# Nanobody candidates against a Bacillus transcriptional activator domain

The target is a bacterial transcriptional activator domain-containing protein from Bacillus sp. MUM 116; the sequence used here may be only one domain of it. The binder is a nanobody, a single antibody domain that reaches its target mainly through three loops, CDR1, CDR2 and CDR3. Numbering runs sequentially along each chain as shown.

Target sequence: MLDVDHFLKVLSDSTNVSQSDRIKSLLKAESLYRGDFFEEYSYESYLETEREQLRHTFLNILIELARYYWDCKDYINGMKYYEKSLEKDPYQDHVYVEYIDRLL

Starting nanobody: QVQLQESGGGLVQAGGSLRLSCAASGTSSRILVMGWYRQAPGKEREFVATINWDGSTNYADSVKGRFTISRDNAKNTVYLQMNSLKPEDTAVYYCAVTLLLNISGKYWGQGTQVTVSS

Modelled complex:
């Protein structure tokens, strides 16, 4: 629970900040994310929706980081974050399309 | 579809008070941040106040001490108590929210007019 609350706090505090401070917050949020949030309580069906929302948010953090690094011409980190997102969920068609478009 | 329903605007004399409300509906997402922005004629939209889901707040310097933001998470509703109003506070006030499921986007209300007469 503390790690989830910290993850949400970091994301909430990223509002109305500079882009550099937002990226720092997203990197922190990435480091706090655990795919097993609530997994030890997985019998509880009401927590399943929360886990799905957190996972979706995590994937979006990765894509925002990928876009940021690409726009800064840091293609090594840009590709790393696109590929990390697709490793975590390979069924993101729009991410594949965006990534391929960037490589061309 | 996320819908934001604002209310509470109007005409008030300088020194008076108004309370704005905004209810969010049409989403199952946790609403991470709720806030108020304003736009005076001929000016850019500007930040007024935000409140995070945990109750922590942030205010523009121009409104600190006069405006208080609050939220009711059970109703997905944000409030702005505006005291000691000045003619400079005259603007269209917009409700905005950030969803957990879309942290890069912001959803906006239609706006409510606040007019402070001297």
């Amino acid at each position: 629970m503390l790690d989830v609350d910290h993850f949400l706090k970091v994301l909430s505090d990223s509002t109305n900040v500079s882009q550099s401070d937002r990226i720092k917050s997203l990197l922190k949020a990435e480091s706090l994310y655990r795919g097993d949030f609530f997994e030890e309580y997985s019998y509880e069906s009401y927590l399943e929706t929360e886990r799905e929302q957190l996972r979706h948010t995590f994937l979006n953090i990765l894509i925002e980081l990928a876009r940021y690094y690409w726009d800064c011409k840091d293609y090594i980190n840009g590709m790393k974050y696109y590929e990390k997102s697709l490793e975590k969920d390979p069924y993101q068609d729009h991410v594949y399309v965006e990534y391929i478009d960037r490589l061309l | 579809q996320v819908q934001l329903q604002e209310s509470g605007g109007g005409l008030v004399q300088a020194g008076g008070s108004l309370r704005l409300s905004c209810a969010a509906s049409g989403t199952s997402s946790r609403i991470l941040v709720m806030g108020w922005y304003r736009q005076a004629p001929g000016k850019e939209r500007e930040f007024v106040a935000t409140i995070n889901w945990d109750g922590s707040t942030n205010y523009a310097d121009s409104v600190k001490g006069r405006f208080t933001i609050s939220r009711d998470n059970a109703k997905n509703t944000v409030y702005l108590q505006m005291n000691s109003l000045k003619p400079e506070d005259t603007a269209v006030y917009y409700c905005a929210v950030t969803l957990l499921l879309n942290i890069s986007g912001k959803y906006w209300g239609q706006g409510t007019q606040v007019t402070v007469s001297s």

All of this is computed, not measured: a structure prediction model's view of the interface, rather than a laboratory assay, settles each outcome. Whether any candidate binds in reality is unknown.

## The site and the starting interface

The modelled site is mostly helical and mixes greasy and charged surface. Target residues Leu8, Leu11, Leu54, Thr57 and Ile61 offer hydrophobic contact, while Asp5, Lys9, Asp13, Arg22 and Glu50 supply charge around them.

In the starting nanobody, CDR1 contributes Ser28, whose backbone hydrogen-bonds to target Gln53, and Arg30, which forms a salt bridge with target Glu50 and lies against Leu8. Leu32 and Val33 rest on target Leu11 and Ser12. In CDR2, Asn52 touches target Ser12 and hydrogen-bonds to Asp13, Trp53 covers Leu8, and Asp54 pairs with Lys9. In CDR3, Leu100 sits among target Leu8, Leu54 and Thr57, Leu101 meets Gln53 and His56, and Ile103 contacts Thr57. The backbones of Leu100 and Ile103 add hydrogen bonds to target Thr57 and Arg22. Framework Tyr37 hydrogen-bonds to target Asn16.

Each candidate below is compared with the reference, meaning the best design so far. The starting nanobody is the first reference.

## 1. W53Y

Versus the reference, the W53Y candidate is probably an equally good binder. Position 53 is in CDR2, where binder Trp53 lies against target Leu8. Tyr53 keeps that contact, and its side chain adds a hydrogen bond to the backbone of target Asp5. A likely reading is that the new polar contact makes up for the smaller aromatic surface. The reference stays as it is, with Trp53.

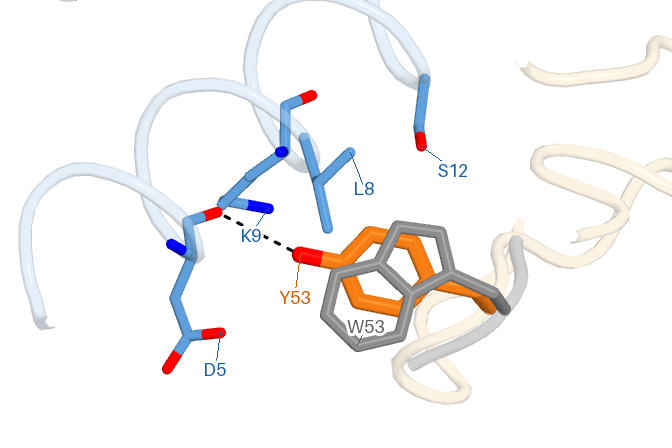
W53Y in close-up, with the old side chain in gray, the new one in orange and target residues Asp5, Leu8, Lys9 and Ser12 in blue. Dashes in these pictures mark polar contacts in a single prediction; some don't hold up in repeat predictions, and the text doesn't count them.

## 2. S29N and N52R

Predicted outcome for S29N with N52R: a large loss of affinity. Ser29, in CDR1, makes only slight contact with target Gln53. Asn52, in CDR2, does more, touching target Ser12 and hydrogen-bonding to Asp13. In the candidate, the model cannot place either Asn29 or Arg52 with confidence, so no new contacts can be relied on. Arginine is much larger than asparagine and may not fit the space Asn52 occupies, but the two mutations arrive together and their effects cannot be separated. Neither is carried forward.

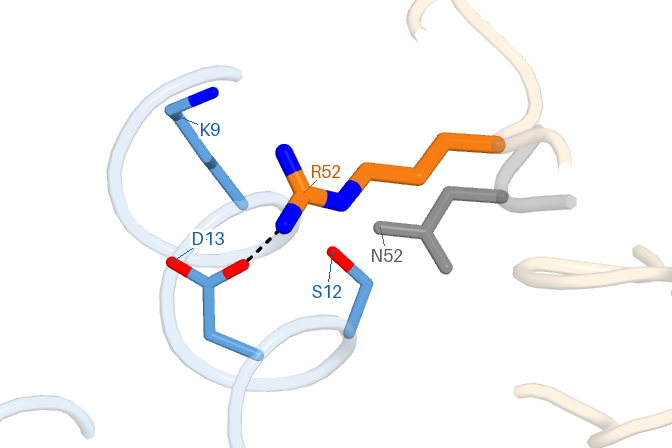
N52R in close-up, with target residues Lys9, Ser12 and Asp13.

## 3. D54R

D54R is likely, relative to the reference, detrimental to binding the target. Binder Asp54 in CDR2 forms a salt bridge with target Lys9. Arg54 reverses the charge and finds a different partner, target Asp5. Trp53 now also touches Lys9, and Ile103 gains contact with Leu11. Against these gains, neighbouring Asn52 loses both its contact with target Ser12 and its hydrogen bond to Asp13. The loss around Asn52 probably outweighs the new pairing: a salt bridge replaced is not an interface preserved. Asp54 stays.

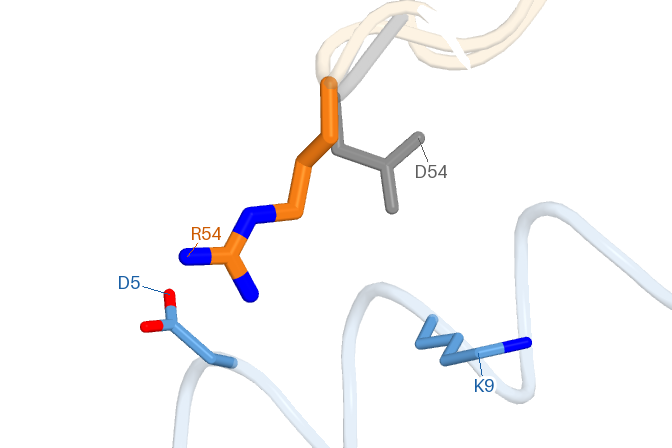
D54R in close-up, with target residues Asp5 and Lys9.

## 4. S29D and V33L

Versus the reference, the candidate with S29D and V33L is probably much the weaker binder. Both positions are in CDR1. Ser29 only grazes target Gln53, while Val33 rests against Ser12. Neither Asp29 nor Leu33 gets a confident position in the model. Leucine is bulkier than valine, which may matter where Val33 already sits close to the target, but Asp29 also brings a new negative charge, and nothing here tells the two effects apart. The reference keeps Ser29 and Val33.

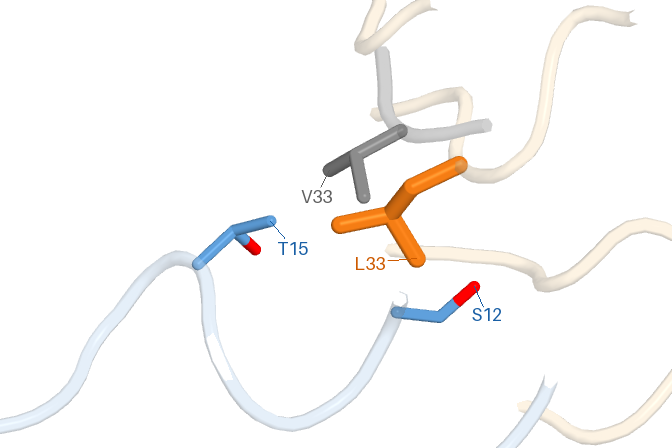
V33L in close-up, with target residues Ser12 and Thr15.

## 5. S28G

Predicted outcome for S28G: a gain of affinity. Position 28 is in CDR1, and its listed contact is a hydrogen bond from the binder's backbone to target Gln53. Because the side chain does not make that bond, removing it leaves the bond in place, and Gly28 still forms it. The only other listed change is a loss: Leu100 in CDR3 no longer touches target Leu8. The contacts therefore do not explain the improvement. S28G is carried forward, and the reference now has Gly28.

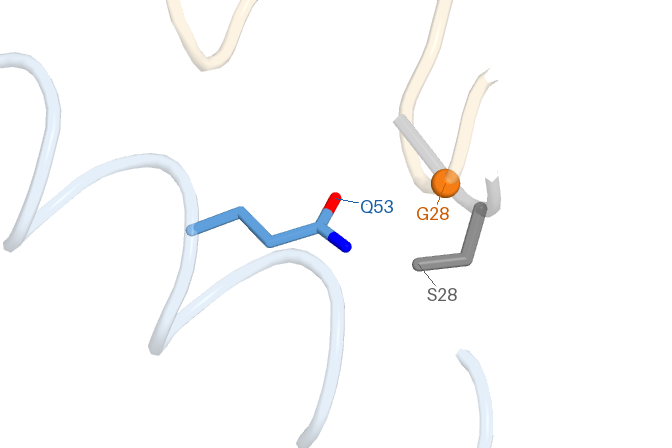
S28G in close-up, with target residue Gln53.

## 6. W53F and S56Q

The W53F and S56Q pair is likely, relative to the reference, beneficial for binding the target. Both positions are in CDR2. Trp53 touches only target Leu8, whereas Phe53 reaches Leu8, Lys9 and Ser12. Ser56 has just a slight contact with Lys9, and Gln56 turns it into a hydrogen bond. Leu32 in CDR1 also now contacts Leu8. The longer polar side chain at 56 and the broader contact of the aromatic ring at 53 could both help, though the pair does not show how much each contributes. Both mutations are carried forward, so the reference now has Gly28, Phe53 and Gln56.

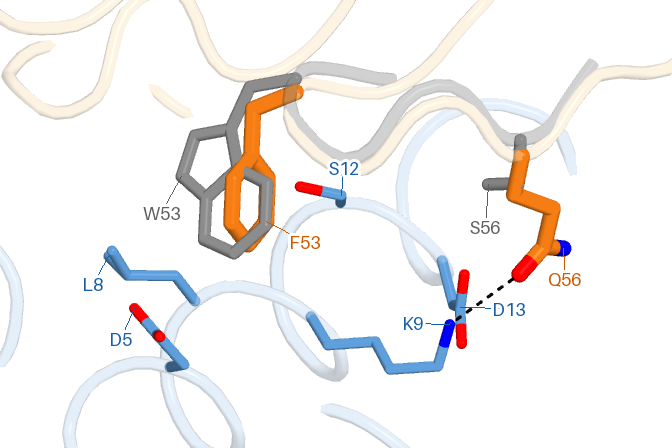
W53F and S56Q in close-up, with target residues Asp5, Leu8, Lys9, Ser12 and Asp13.

## 7. G28P and T98I

Versus the reference, the candidate with G28P and T98I is probably much the weaker binder. Yet the listed contacts survive. Pro28 keeps the backbone hydrogen bond to target Gln53, and Ile98 in CDR3 still lies against Thr15, as Thr98 does. Leu100 even regains its contact with Leu8. The contacts do not account for so large a drop. One possibility is that rigid proline suits this stretch of CDR1 less well than flexible glycine, but T98I could be responsible instead. Gly28 and Thr98 remain.

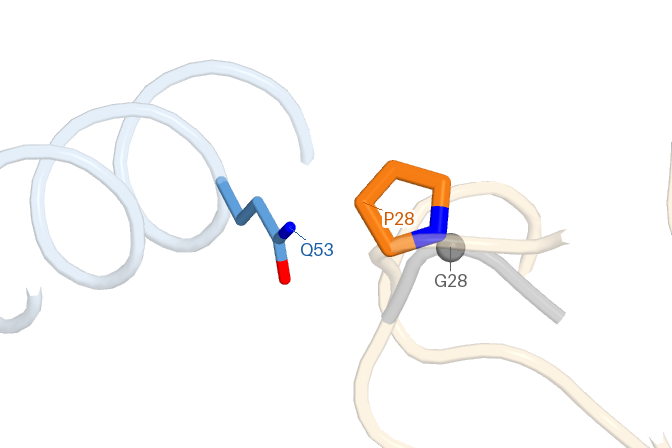
G28P in close-up, with target residue Gln53.

## 8. R30I

Predicted outcome for R30I: a loss of affinity. Arg30 in CDR1 does two jobs, pairing its positive charge with target Glu50 and lying against Leu8. Ile30 cannot form a salt bridge, and it makes only slight contact with target Leu8 and Gln53. Elsewhere, Leu32 gains contact with Leu11 and Leu100 with Leu8, while Ile103 loses Leu11. The likeliest cause is the missing charge, which leaves Glu50 without its partner. Arg30 stays in the reference.

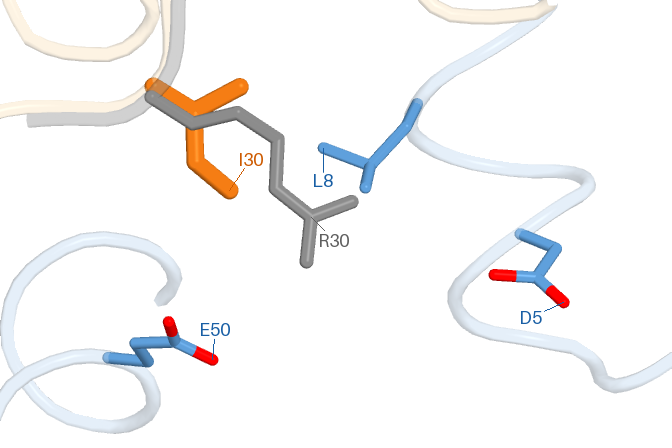
R30I in close-up, with target residues Asp5, Leu8 and Glu50.

## 9. L100R

L100R is likely, relative to the reference, strongly detrimental to binding the target. Leu100 in CDR3 sits against target Leu54 and Thr57, and its backbone hydrogen-bonds to Thr57. The model cannot place Arg100 confidently, so none of these contacts can be counted on. A long, charged side chain is probably a poor substitute for leucine beside such a hydrophobic patch. Leu100 stays.

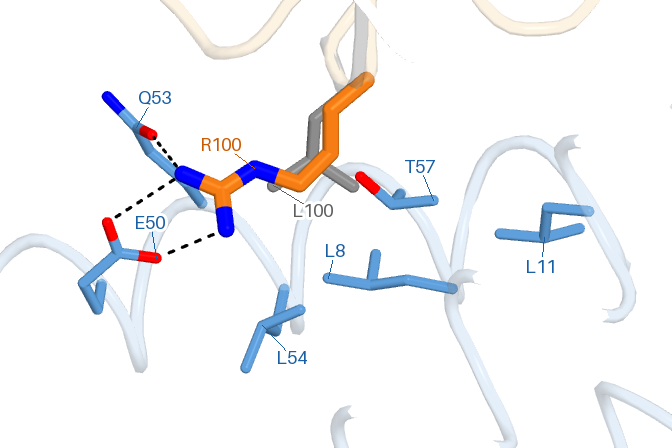
L100R in close-up, with target residues Leu8, Leu11, Glu50, Gln53, Leu54 and Thr57.

## 10. G28V and L100T

Versus the reference, the candidate with G28V and L100T is probably much the weaker binder. Gly28 supplies the backbone hydrogen bond to target Gln53, and Leu100 supplies the contacts with Leu54 and Thr57. Neither Val28 nor Thr100 has a confident position in the model. Threonine is smaller and more polar than leucine, so it would be expected to fill the greasy patch less well, but G28V may also do harm. The two are not separated here, and neither is kept.

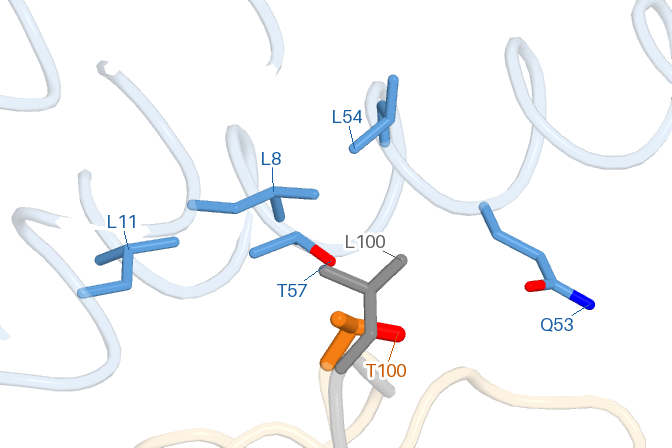
L100T in close-up, with target residues Leu8, Leu11, Gln53, Leu54 and Thr57.

## 11. L32I

Predicted outcome for L32I: a loss of affinity. Leu32, in CDR1, lies against target Leu8 in the reference. Ile32 contacts Leu11 instead, and its backbone gains a hydrogen bond to target Ser12. Phe53 also picks up a contact with Asp5. On paper this looks like a fair exchange, so the contacts do not explain the result. Isoleucine is as greasy as leucine but branches closer to the backbone, and that difference in shape may be what counts. Leu32 stays.

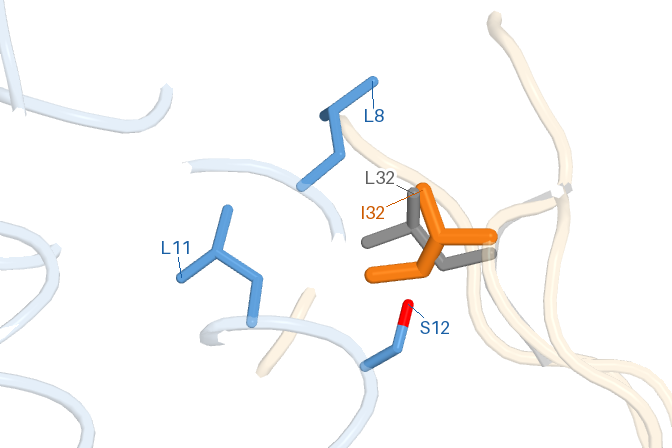
L32I in close-up, with target residues Leu8, Leu11 and Ser12.

## 12. I103M

I103M is likely, relative to the reference, detrimental to binding the target. Ile103 in CDR3 touches target Leu11, Thr57 and Ile61, and its backbone hydrogen-bonds to Arg22. Met103 keeps Leu11 and Ile61 but loses both Thr57 and the bond to Arg22. Nearby, Leu32 moves its contact from Leu8 to Leu11. Methionine is also hydrophobic, so greasiness alone is not enough; the lost contacts probably explain the drop. The reference keeps Ile103.

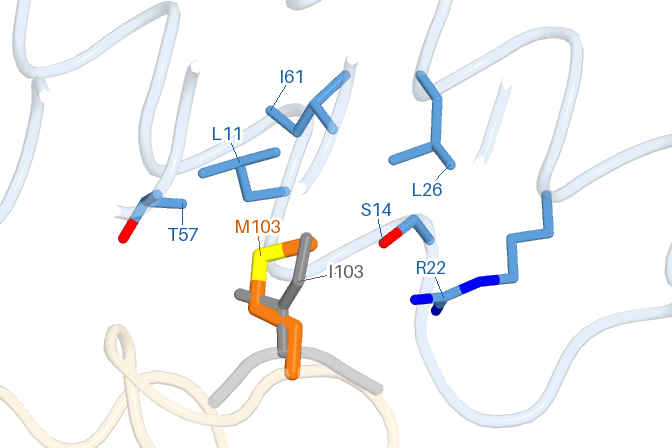
I103M in close-up, with target residues Leu11, Ser14, Arg22, Leu26, Thr57 and Ile61.

## 13. S29G

Versus the reference, the S29G candidate is probably the weaker binder. Ser29 in CDR1 has only a slight contact with target Gln53, and Gly29 has the same. Leu100 gains contact with Leu8, which would not suggest a loss. The contacts leave this result unexplained. It does show that glycine, favored in the predictions at position 28, is not favored one residue along. Ser29 stays.

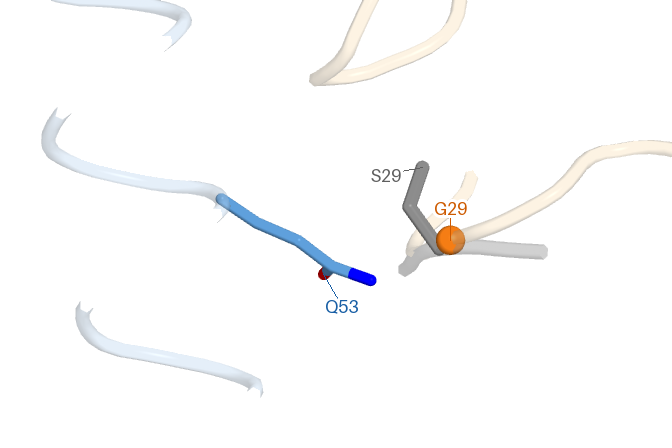
S29G in close-up, with target residue Gln53.

## 14. L32F and V33N

Predicted outcome for L32F with V33N: a large loss of affinity. These neighbours in CDR1 contact target Leu8 and Ser12 respectively. In the candidate, neither Phe32 nor Asn33 is placed with confidence, so both contacts are in doubt. Phenylalanine is bulkier than leucine, and asparagine is more polar than valine. Either change could disturb this part of the loop, and the pair cannot show which matters more. Leu32 and Val33 remain in the reference.

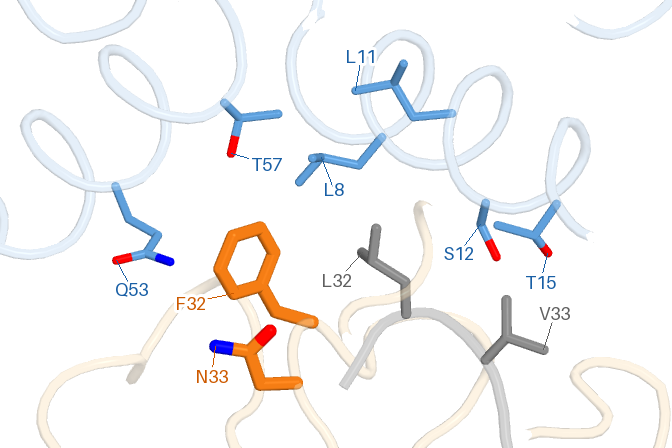
L32F and V33N in close-up, with target residues Leu8, Leu11, Ser12, Thr15, Gln53 and Thr57.

## 15. Q56S and T98V

The Q56S and T98V pair is likely, relative to the reference, neutral for binding the target. Ser56 in CDR2 still hydrogen-bonds to target Lys9, as Gln56 does, and Val98 in CDR3 still lies against Thr15, as Thr98 does. With both contacts retained, a level result is unsurprising. It hints that each position tolerates some change, although a small gain at one could be hiding a small loss at the other. The reference does not change and keeps Gln56 and Thr98.

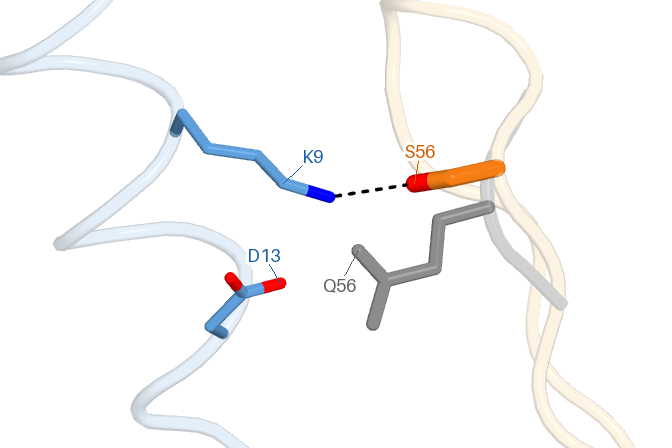
Q56S in close-up, with target residues Lys9 and Asp13.

## 16. N52L and Q56K

Versus the reference, the candidate with N52L and Q56K is probably the weaker binder. Both positions are in CDR2. Leu52 keeps the contact with target Ser12 but gives up the hydrogen bond that Asn52 makes to Asp13. Lys56 exchanges the hydrogen bond to Lys9 for a salt bridge with Asp13, and Asp54 now lies against Lys9. Leucine's inability to hydrogen-bond through its side chain is a plausible cost, one the new salt bridge does not seem to cover, but the mutations are not tested apart. Asn52 and Gln56 stay.

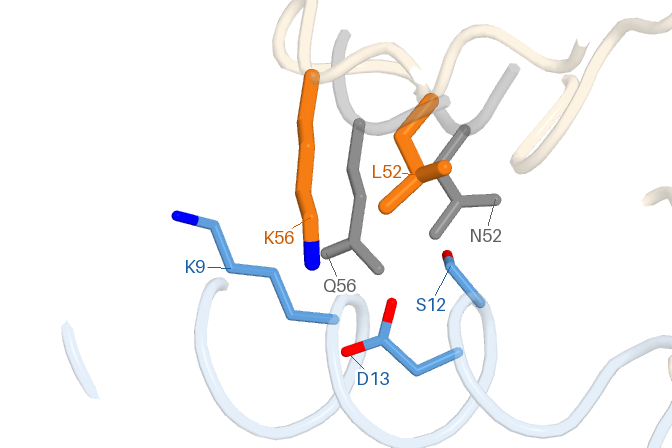
N52L and Q56K in close-up, with target residues Lys9, Ser12 and Asp13.

## 17. L101N

Predicted outcome for L101N: a loss of affinity. Leu101 in CDR3 lies against target Gln53 and His56. Asn101 loses both contacts and makes only slight ones with Thr57 and Asn60. Asparagine is smaller and more polar than leucine, so it probably covers this surface less well. Although the target residues here are themselves polar, the predictions favor the greasy side chain. Leu101 stays.

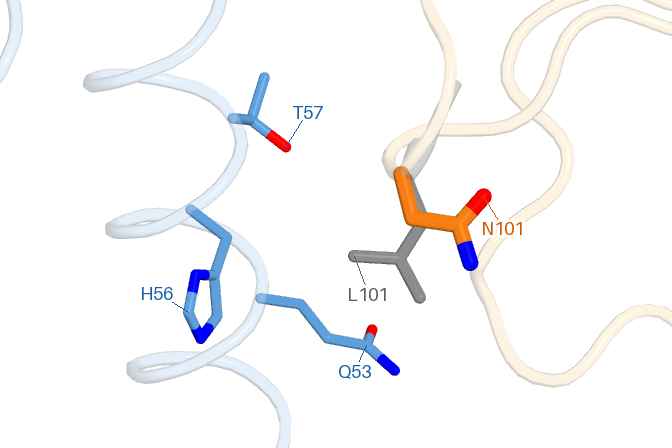
L101N in close-up, with target residues Gln53, His56 and Thr57.

## 18. G28K

G28K is likely, relative to the reference, detrimental to binding the target. As with the other confidently placed residues at this CDR1 position, the backbone hydrogen bond to target Gln53 survives in Lys28. Leu100 also gains contact with Leu8. The listed contacts do not explain the loss, though a long, charged side chain may simply be less welcome here than none at all. The reference keeps Gly28.

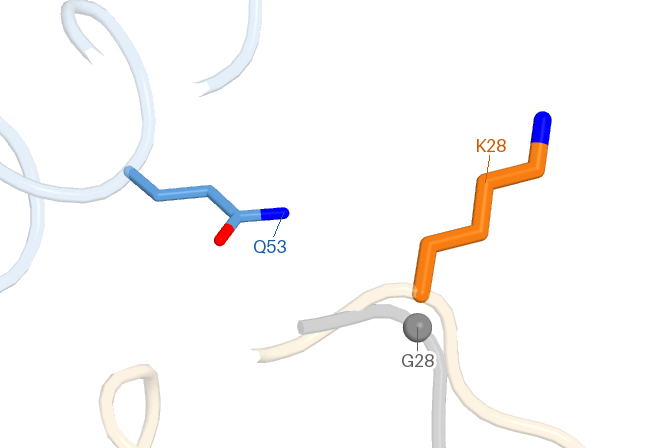
G28K in close-up, with target residue Gln53.

## The final design

The overall best is the reference carrying S28G, W53F and S56Q. It is predicted to be a far stronger binder than the starting nanobody, and the model is moderately confident in its interface.

Final nanobody: QVQLQESGGGLVQAGGSLRLSCAASGTGSRILVMGWYRQAPGKEREFVATINFDGQTNYADSVKGRFTISRDNAKNTVYLQMNSLKPEDTAVYYCAVTLLLNISGKYWGQGTQVTVSS

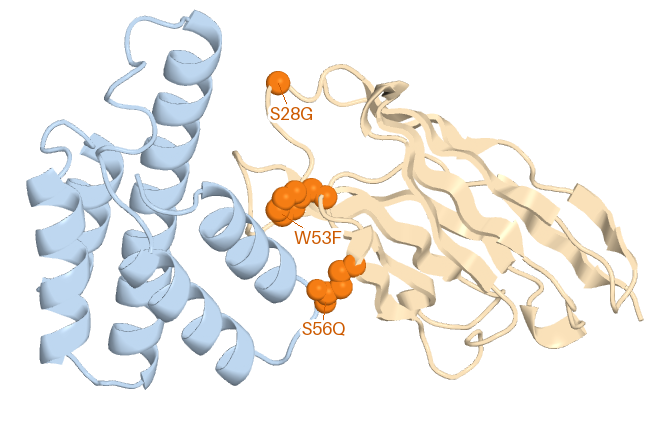
The whole final complex, with the target in pale blue, the binder in pale orange and the side chains that differ from the start as orange spheres.

## What this target wants from a binder

The predictions favor a hydrophobic core ringed by matched charges. In CDR3, Leu100 is the clearest anchor: arginine there is expected to cost a great deal, and threonine appears only in a failed pair. Leu101 and Ile103 also matter, since asparagine at 101 and methionine at 103 are each predicted to weaken binding. In CDR1, leucine is favored at 32, even over isoleucine. Valine at 33 is the safe choice, although its replacements were tried only alongside other mutations.

Charge should match the target locally. Arg30 suits Glu50, and Asp54 suits Lys9; losing the first or reversing the second is predicted to hurt. Asn52 serves Ser12 and Asp13, but its replacements came only in pairs, so its own importance is less certain.

Position 53 favors an aromatic side chain. Tyrosine matches tryptophan, and phenylalanine belongs to an improved pair. Position 56 favors a polar, uncharged residue that can reach Lys9: glutamine is in the final design, serine looks tolerable, and lysine appears in a weaker pair. Position 98 may accept valine as well as threonine.

Glycine is favored at 28, where the backbone makes the contact and both serine and lysine are predicted to be worse. Serine is favored at 29, where glycine is worse. Neither preference is explained by the contacts, a reminder that keeping a contact does not guarantee keeping the predicted affinity.